# Shaping a minibinder against a response regulator

Our target is a response regulator from Polyangium aurulentum, or possibly a single domain of that protein.

Here is its sequence: MGRAIEAGTVLIIDDDPEFGARAVRVLERAGIATRYHRGPFGSLVAVREAGCEVVLLDVNMPRLDGSVLLRMIHGTFGAGKIRVLLCSDMAADRLTQLAARLGAQGAVPKEIIADDRCHELREAIGFD

And here is our starting design, a minibinder of 75 residues: MEEFIEDLEFMLSVVEERKKKGSLSLEELEFMLEYLEQAIVFIFKNDDGDEFKEYRDLFMSAKEKLKDYIREAKQ

A model of the two together, with the target as the first chain:
Amino acid sequence: MGRAIEAGTVLIIDDDPEFGARAVRVLERAGIATRYHRGPFGSLVAVREAGCEVVLLDVNMPRLDGSVLLRMIHGTFGAGKIRVLLCSDMAADRLTQLAARLGAQGAVPKEIIADDRCHELREAIGFD
Amino acid sequence: MEEFIEDLEFMLSVVEERKKKGSLSLEELEFMLEYLEQAIVFIFKNDDGDEFKEYRDLFMSAKEKLKDYIREAKQ
Repeated sequence: MGRAIEAGTVLIIDDDPEFGARAVRVLERAGIATRYHRGPFGSLVAVREAGCEVVLLDVNMPRLDGSVLLRMIHGTFGAGKIRVLLCSDMAADRLTQLAARLGAQGAVPKEIIADDRCHELREAIGFD
Repeated sequence: MEEFIEDLEFMLSVVEERKKKGSLSLEELEFMLEYLEQAIVFIFKNDDGDEFKEYRDLFMSAKEKLKDYIREAKQ
């Protein structure tokens, strides 16, 4: 594993800290440096301080609509500088359609993370 | 509350930088206002005490500033 862990940082924004902790473990094992931020508030500062290239954004956070936060991240940092991928339990094809509609750069179904499907995860994030 | 204040201060610094450079987008301003309004509603519902009063002027000032910039951008 020569270079992948230190090549870039993914920030996970999700209200469920149990999922967040699991996602960090799974991505780290896939060679992807990862940080977790719980919930929507403080997440803009978290993106800045992480120096991340990719954000995995939970679509369904109860405190703030994830689609609003996606647009705030792109507005604040630039869509070309931060790739926002939607993360959800919905079916992969529906999530991909939602990502296109909302202007996200892609989608990562939570099942890929939950099932520890590292190859598919690296492809979806684009760290291949 | 402190995490939201930090996000707000950062967001406003970006807005001011872009206004100075002439790169401030109406679409971005409208999303920032929506974000601020949604966050304020959540905070108000969960804090009917002294903390919200303490920051009320800050929230209202930020909200009015974004509205002023939106008005200018539509001209």

The site on the target has two neighbouring parts. In one, a loop carrying P40, F41 and G42 runs into a helix bearing S43, L44, V45 and R48. In the other, a loop with R63, L64 and D65 leads to the helical residues V68, R71, M72, G75, T76 and F77. So picture a largely hydrophobic surface dotted with charges, which the binder faces with its first two helices.

Every structure and binding effect here is computed, and however plausible, none has been measured. In each trial a script makes one swap in the best design so far, which we will call the current lead.

## 1. F to H at position 42

We begin in the binder's second helix, with F to H at position 42. Predicted binding by this variant resembles that of the starting design. The phenylalanine rests against the target's F41 and R63, and histidine reaches the same partners. It seems that a smaller, more polar ring can do this job too. With nothing gained, the starting design remains the current lead.

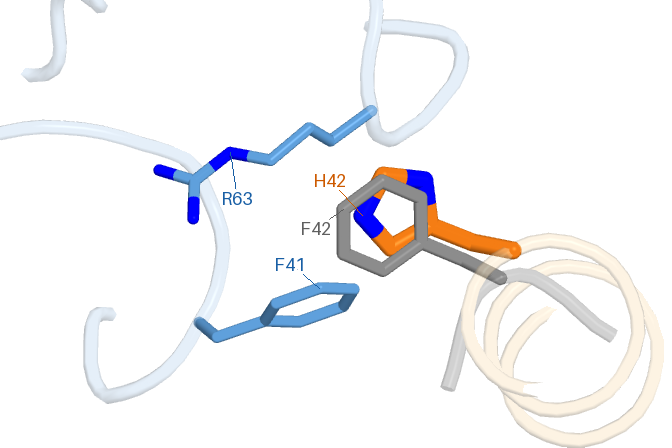
F to H at position 42 beside the target's F41 and R63, with the old side chain in gray, the new one in orange and target residues in blue. Here and below, any dashes link polar atoms that lie close in one sampled model; only those that persist from model to model count as bonds in the text.

## 2. F to D at position 31

With F to D at position 31, the modelled interaction gains strength over the current lead. The phenylalanine lies against the target's R71. Aspartate keeps that contact and adds a salt bridge, so a negative charge is probably the better partner for this arginine. Elsewhere, the binder's E3 now meets the target's F41, and its Q38 meets the target's V68. We carry D31 forward.

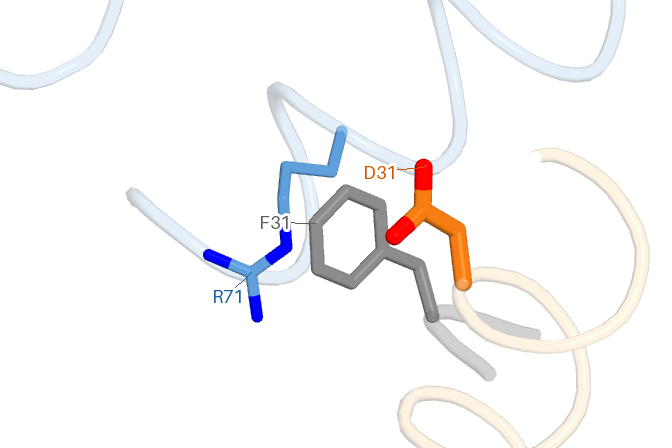
F to D at position 31, with the target's R71.

## 3. Y to L at position 35

Owing to the swap of Y to L at position 35, the complex is predicted to weaken. From the second helix, tyrosine spans the target's L64, V68 and M72, whereas leucine no longer reaches L64. Other contacts shift as well: the binder's M32 moves from the target's M72 to G75, and the binder's R18 loses its hydrogen bond to the backbone of the target's T76. Hydrophobic character alone apparently cannot replace the reach of the ring, and we keep Y35.

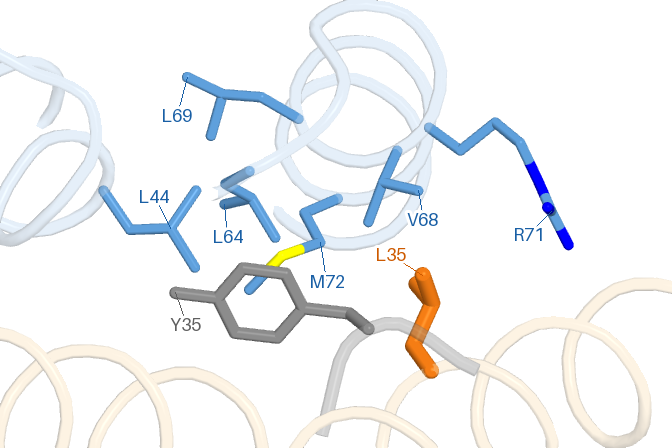
Y to L at position 35, among target residues including L64, V68 and M72.

## 4. Y to E at position 35

With Y to E at position 35, the design is expected to rank far below the current lead as a binder. Tyrosine covers the target's L64, V68 and M72, but the glutamate variant cannot be placed reliably, so we have no new contacts to read. A reasonable inference is that burying a charge among those greasy side chains costs too much. Y35 stays.

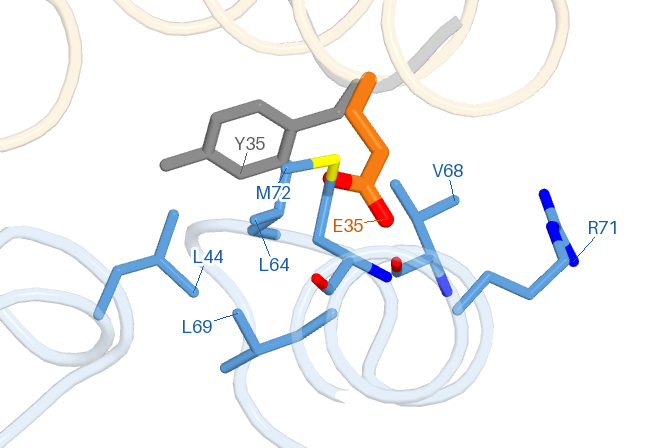
Y to E at position 35, with the variant laid onto the earlier design's pose near the target's L64, V68 and M72.

## 5. F to Y at position 42

After F to Y at position 42, the binder is predicted to hold the target about as tightly as the current lead does. Tyrosine meets the target's F41 and R63 just as phenylalanine does, while the binder's E3 slips away from F41. The extra hydroxyl brings no evident benefit, so F42 remains.

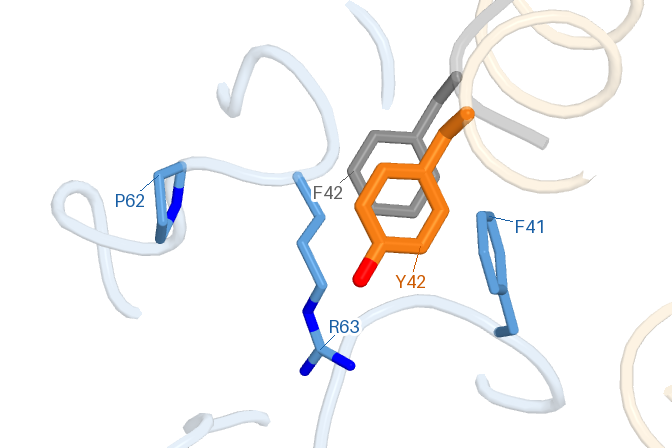
F to Y at position 42, with the target's F41, P62 and R63.

## 6. F to M at position 4

When introduced into the binder's first helix, F to M at position 4 improves computed binding. Both side chains lean on the target's F41, and the only other change is that the binder's E3 loses its contact with that residue. The contacts alone do not explain the gain, though flexible methionine may settle against the ring more comfortably. M4 joins D31 in the current lead.

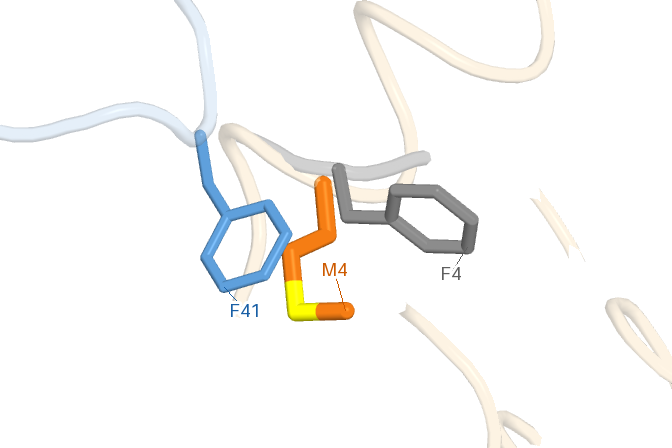
F to M at position 4, next to the target's F41.

## 7. F to D at position 10

Next comes F to D at position 10. Predicted binding by this variant trails far behind that of the current lead. From the first helix, phenylalanine nestles among the target's L44, R48, T76 and F77. Aspartate gives up all that packing for a salt bridge with R48.

Compare position 31, where the same swap adds a salt bridge and keeps the existing contact. Here, the charge pair apparently cannot pay for the hydrophobic surface left uncovered. We keep F10.

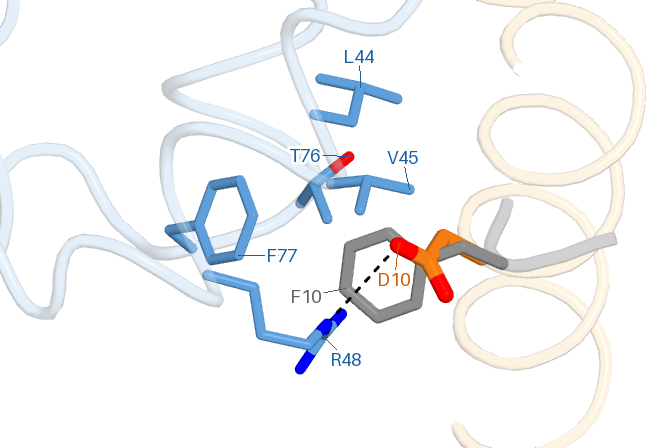
F to D at position 10, with the target's L44, V45, R48, T76 and F77.

## 8. F to L at position 42

With F to L at position 42, the modelled interaction loses strength against the current lead. Leucine still touches the target's F41 and R63, so no missing partner accounts for this. But recall that histidine and tyrosine both hold their own here. That suggests a flat ring suits the target's phenyl and guanidinium groups better than a branched chain does. F42 is retained.

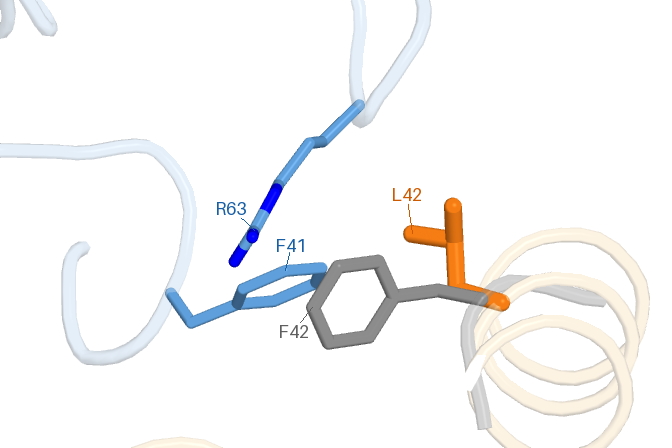
F to L at position 42, beside the target's F41 and R63.

## 9. D to S at position 7

Owing to D to S at position 7, the complex is expected to weaken greatly. Look at what the aspartate does from the first helix: it hydrogen bonds to the target's backbone at G42, S43, L44 and V45, just where a loop becomes a helix. The start of a helix exposes backbone NH groups, which are natural partners for a carboxylate. The serine variant yields no trustworthy arrangement, probably because a short, neutral side chain cannot sustain that network. D7 stays.

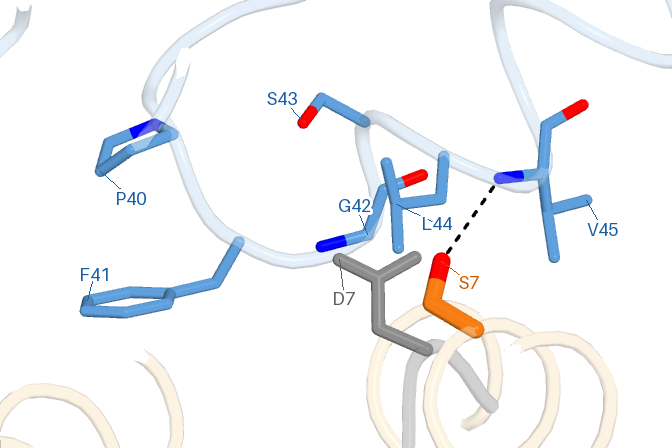
D to S at position 7, with the target's stretch from P40 to V45.

## 10. D to F at position 7

With F to D's reverse chemistry, D to F at position 7, the design is predicted to rank far below the current lead. Again the binder's placement is too uncertain to describe. A phenyl ring cannot replace aspartate's hydrogen bonds to the target's backbone, and may crowd the loop. Since a small polar residue and a large hydrophobic one both fare badly, the carboxylate itself seems to matter, and we keep it.

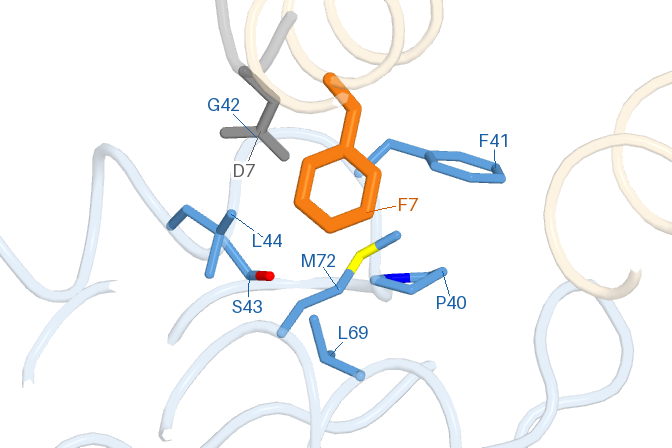
D to F at position 7, near target residues including G42, S43 and L44.

## 11. M to R at position 4

After M to R at position 4, the modelled binder holds the target more loosely than the current lead does. Arginine lies against the target's F41, as methionine does, so the contacts leave the difference unexplained. Both are long and flexible, which hints that arginine's charged tip is the less suitable neighbour here. M4 remains.

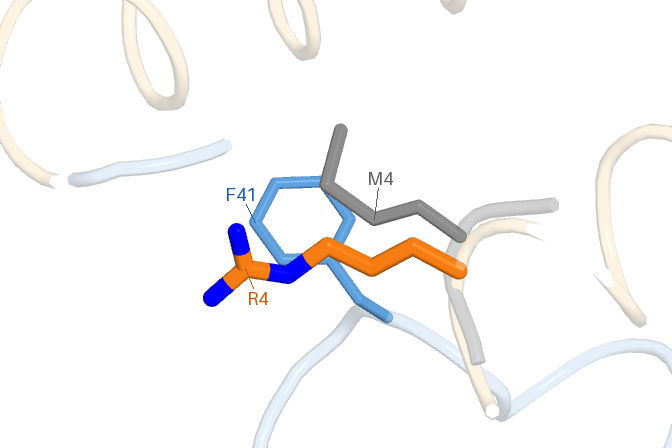
M to R at position 4, with the target's F41.

## 12. A to G at position 39

When introduced into the second helix, A to G at position 39 impairs predicted binding. Alanine only grazes the target's F41, and the same is true of glycine. The explanation may therefore lie within the binder: alanine favors a helix, while glycine loosens one, and this helix presents Y35, Q38 and F42 to the target. We keep A39.

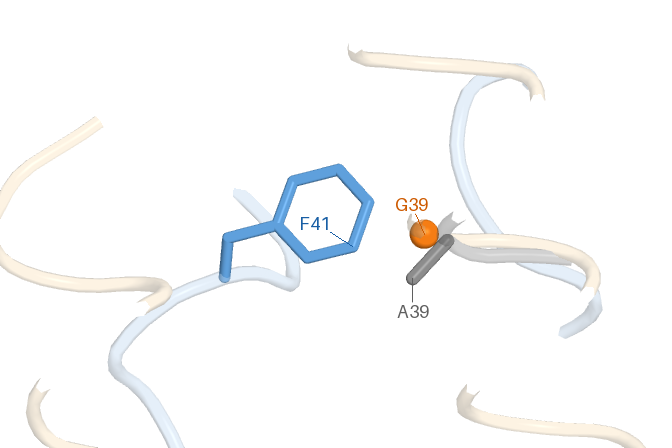
A to G at position 39, near the target's F41.

## 13. Q to Y at position 38

Now take Q to Y at position 38. Computed binding by this variant trails that of the current lead. Glutamine touches the target's L64 and V68 and hydrogen bonds to the backbone of D65. Tyrosine preserves the packing but drops the bond. Meanwhile, the binder's Y35 gains contact with the target's F41, and its E3 loses contact with the target's G42. The lost hydrogen bond is a likely cause of the decline, and Q38 stays.

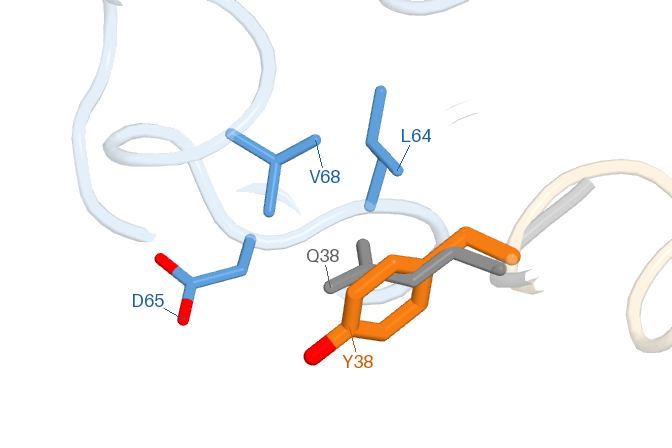
Q to Y at position 38, with the target's L64, D65 and V68.

## 14. E to G at position 3

With E to G at position 3, the predicted interaction gains strength over the current lead. This position sits in a loop just before the binder's first helix. Glutamate rests on the target's G42, whereas glycine merely brushes F41 and G42, so added contact is not the explanation. Perhaps removing the side chain lets the backbone fit the target's loop more easily. We carry G3 forward with M4 and D31.

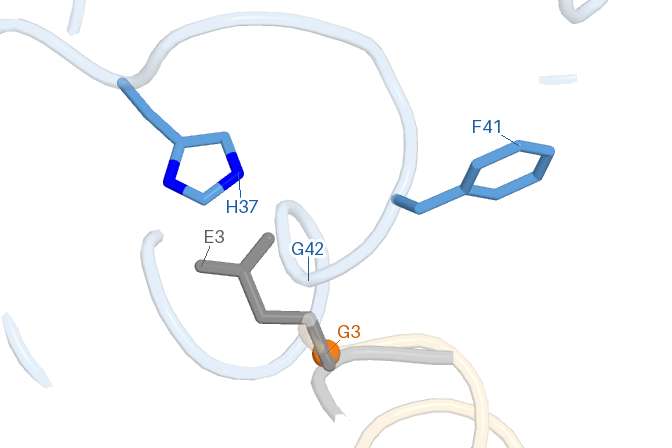
E to G at position 3, with the target's H37, F41 and G42.

## 15. E to H at position 28

Owing to E to H at position 28, the modelled complex strengthens. From the second helix, glutamate hardly reaches the target's G75. Histidine sits against G75 and hydrogen bonds to T76, plausibly because its ring offers both a flat face and polar nitrogens. In the first helix, the binder's F10 and M11 also gain contacts with the target's V45 and L44, respectively. H28 enters the current lead.

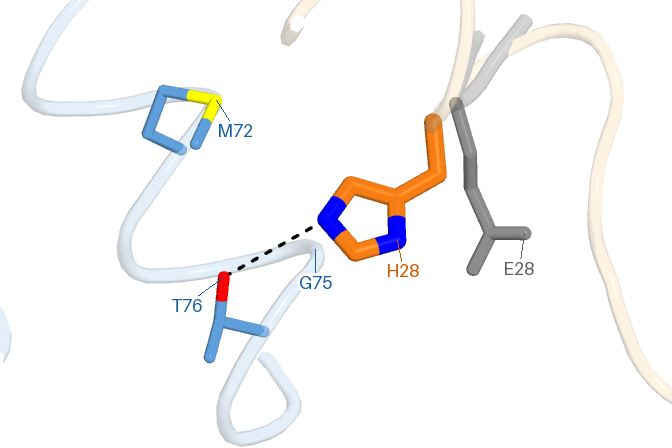
E to H at position 28, with the target's M72, G75 and T76.

## 16. G to E at position 3

With G to E at position 3, which restores the original residue, the design is expected to rank below the current lead. In that lead, G3 now makes a backbone-to-backbone hydrogen bond with the target's G42. Glutamate loses this bond and only skims the target's H37, F41 and G42. This supports the idea that glycine lets the two backbones fit together, and we keep G3.

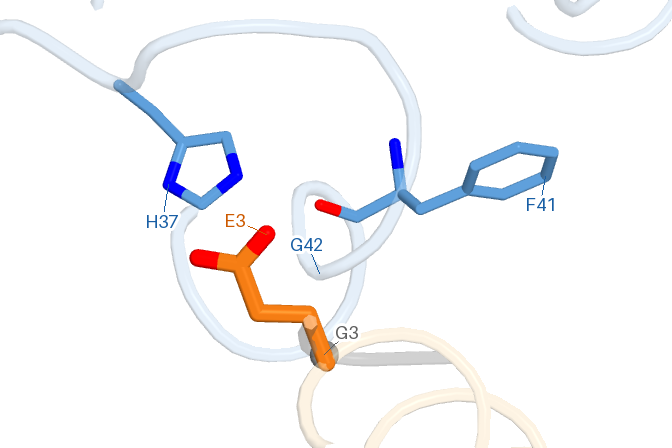
G to E at position 3, beside the target's H37, F41 and G42.

## 17. K to R at position 45

After K to R at position 45, the binder is predicted to hold on about as tightly as the current lead does. At this spot in the second helix, neither side chain makes a lasting contact with the target. Exchanging one positive residue for another presumably changes little that the target can sense, and K45 stays.

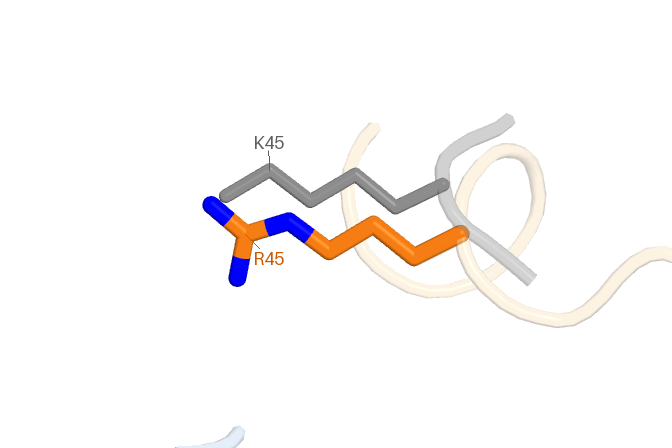
K to R at position 45, with no target residue close enough to be drawn.

## The resulting design

Our best design is the one from trial 15. It carries E to G at position 3, F to M at position 4, E to H at position 28 and F to D at position 31. Its predicted binding is far better than that of the start, and its interface is modelled with confidence.

Here is its sequence: MEGMIEDLEFMLSVVEERKKKGSLSLEHLEDMLEYLEQAIVFIFKNDDGDEFKEYRDLFMSAKEKLKDYIREAKQ

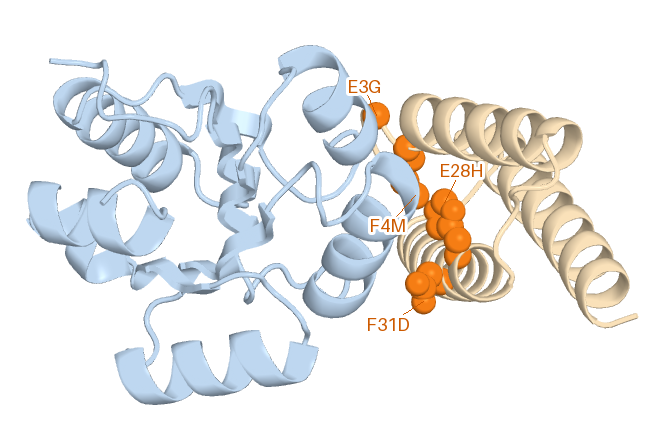
The whole final complex, with the target in pale blue, the binder in pale orange and side chains that differ from the start as orange spheres.

## What this target wants from a binder

So what do the predictions favor? Above all, they favor three binder residues whose replacement brings the largest losses. D7 supplies a carboxylate to the target's backbone from G42 to V45. F10 lays a large hydrophobic ring among the target's L44, V45, R48, T76 and F77, and Y35 spans the target's L64, V68 and M72.

Around these, the predictions favor an acid at position 31 for the target's R71, histidine at 28 for its G75 and T76, and glutamine at 38 for its D65 backbone. Near the target's F41 and G42, they favor glycine at 3, methionine at 4, alanine at 39 and a ring at 42, where F, H and Y fare alike. The binder's M11, R18, M32 and E34 also make contacts, but no trial tests them.

Finally, the predictions argue against removing the carboxylate at 7, putting acids at 10 or 35, and replacing the rings at 35 or 42 with leucine. They also disfavor arginine at 4, tyrosine at 38 and glycine within the helix at 39. Notice how much the setting matters: aspartate and glycine are each predicted to help at one position and hurt at another, so always ask what the old residue is doing before you swap it.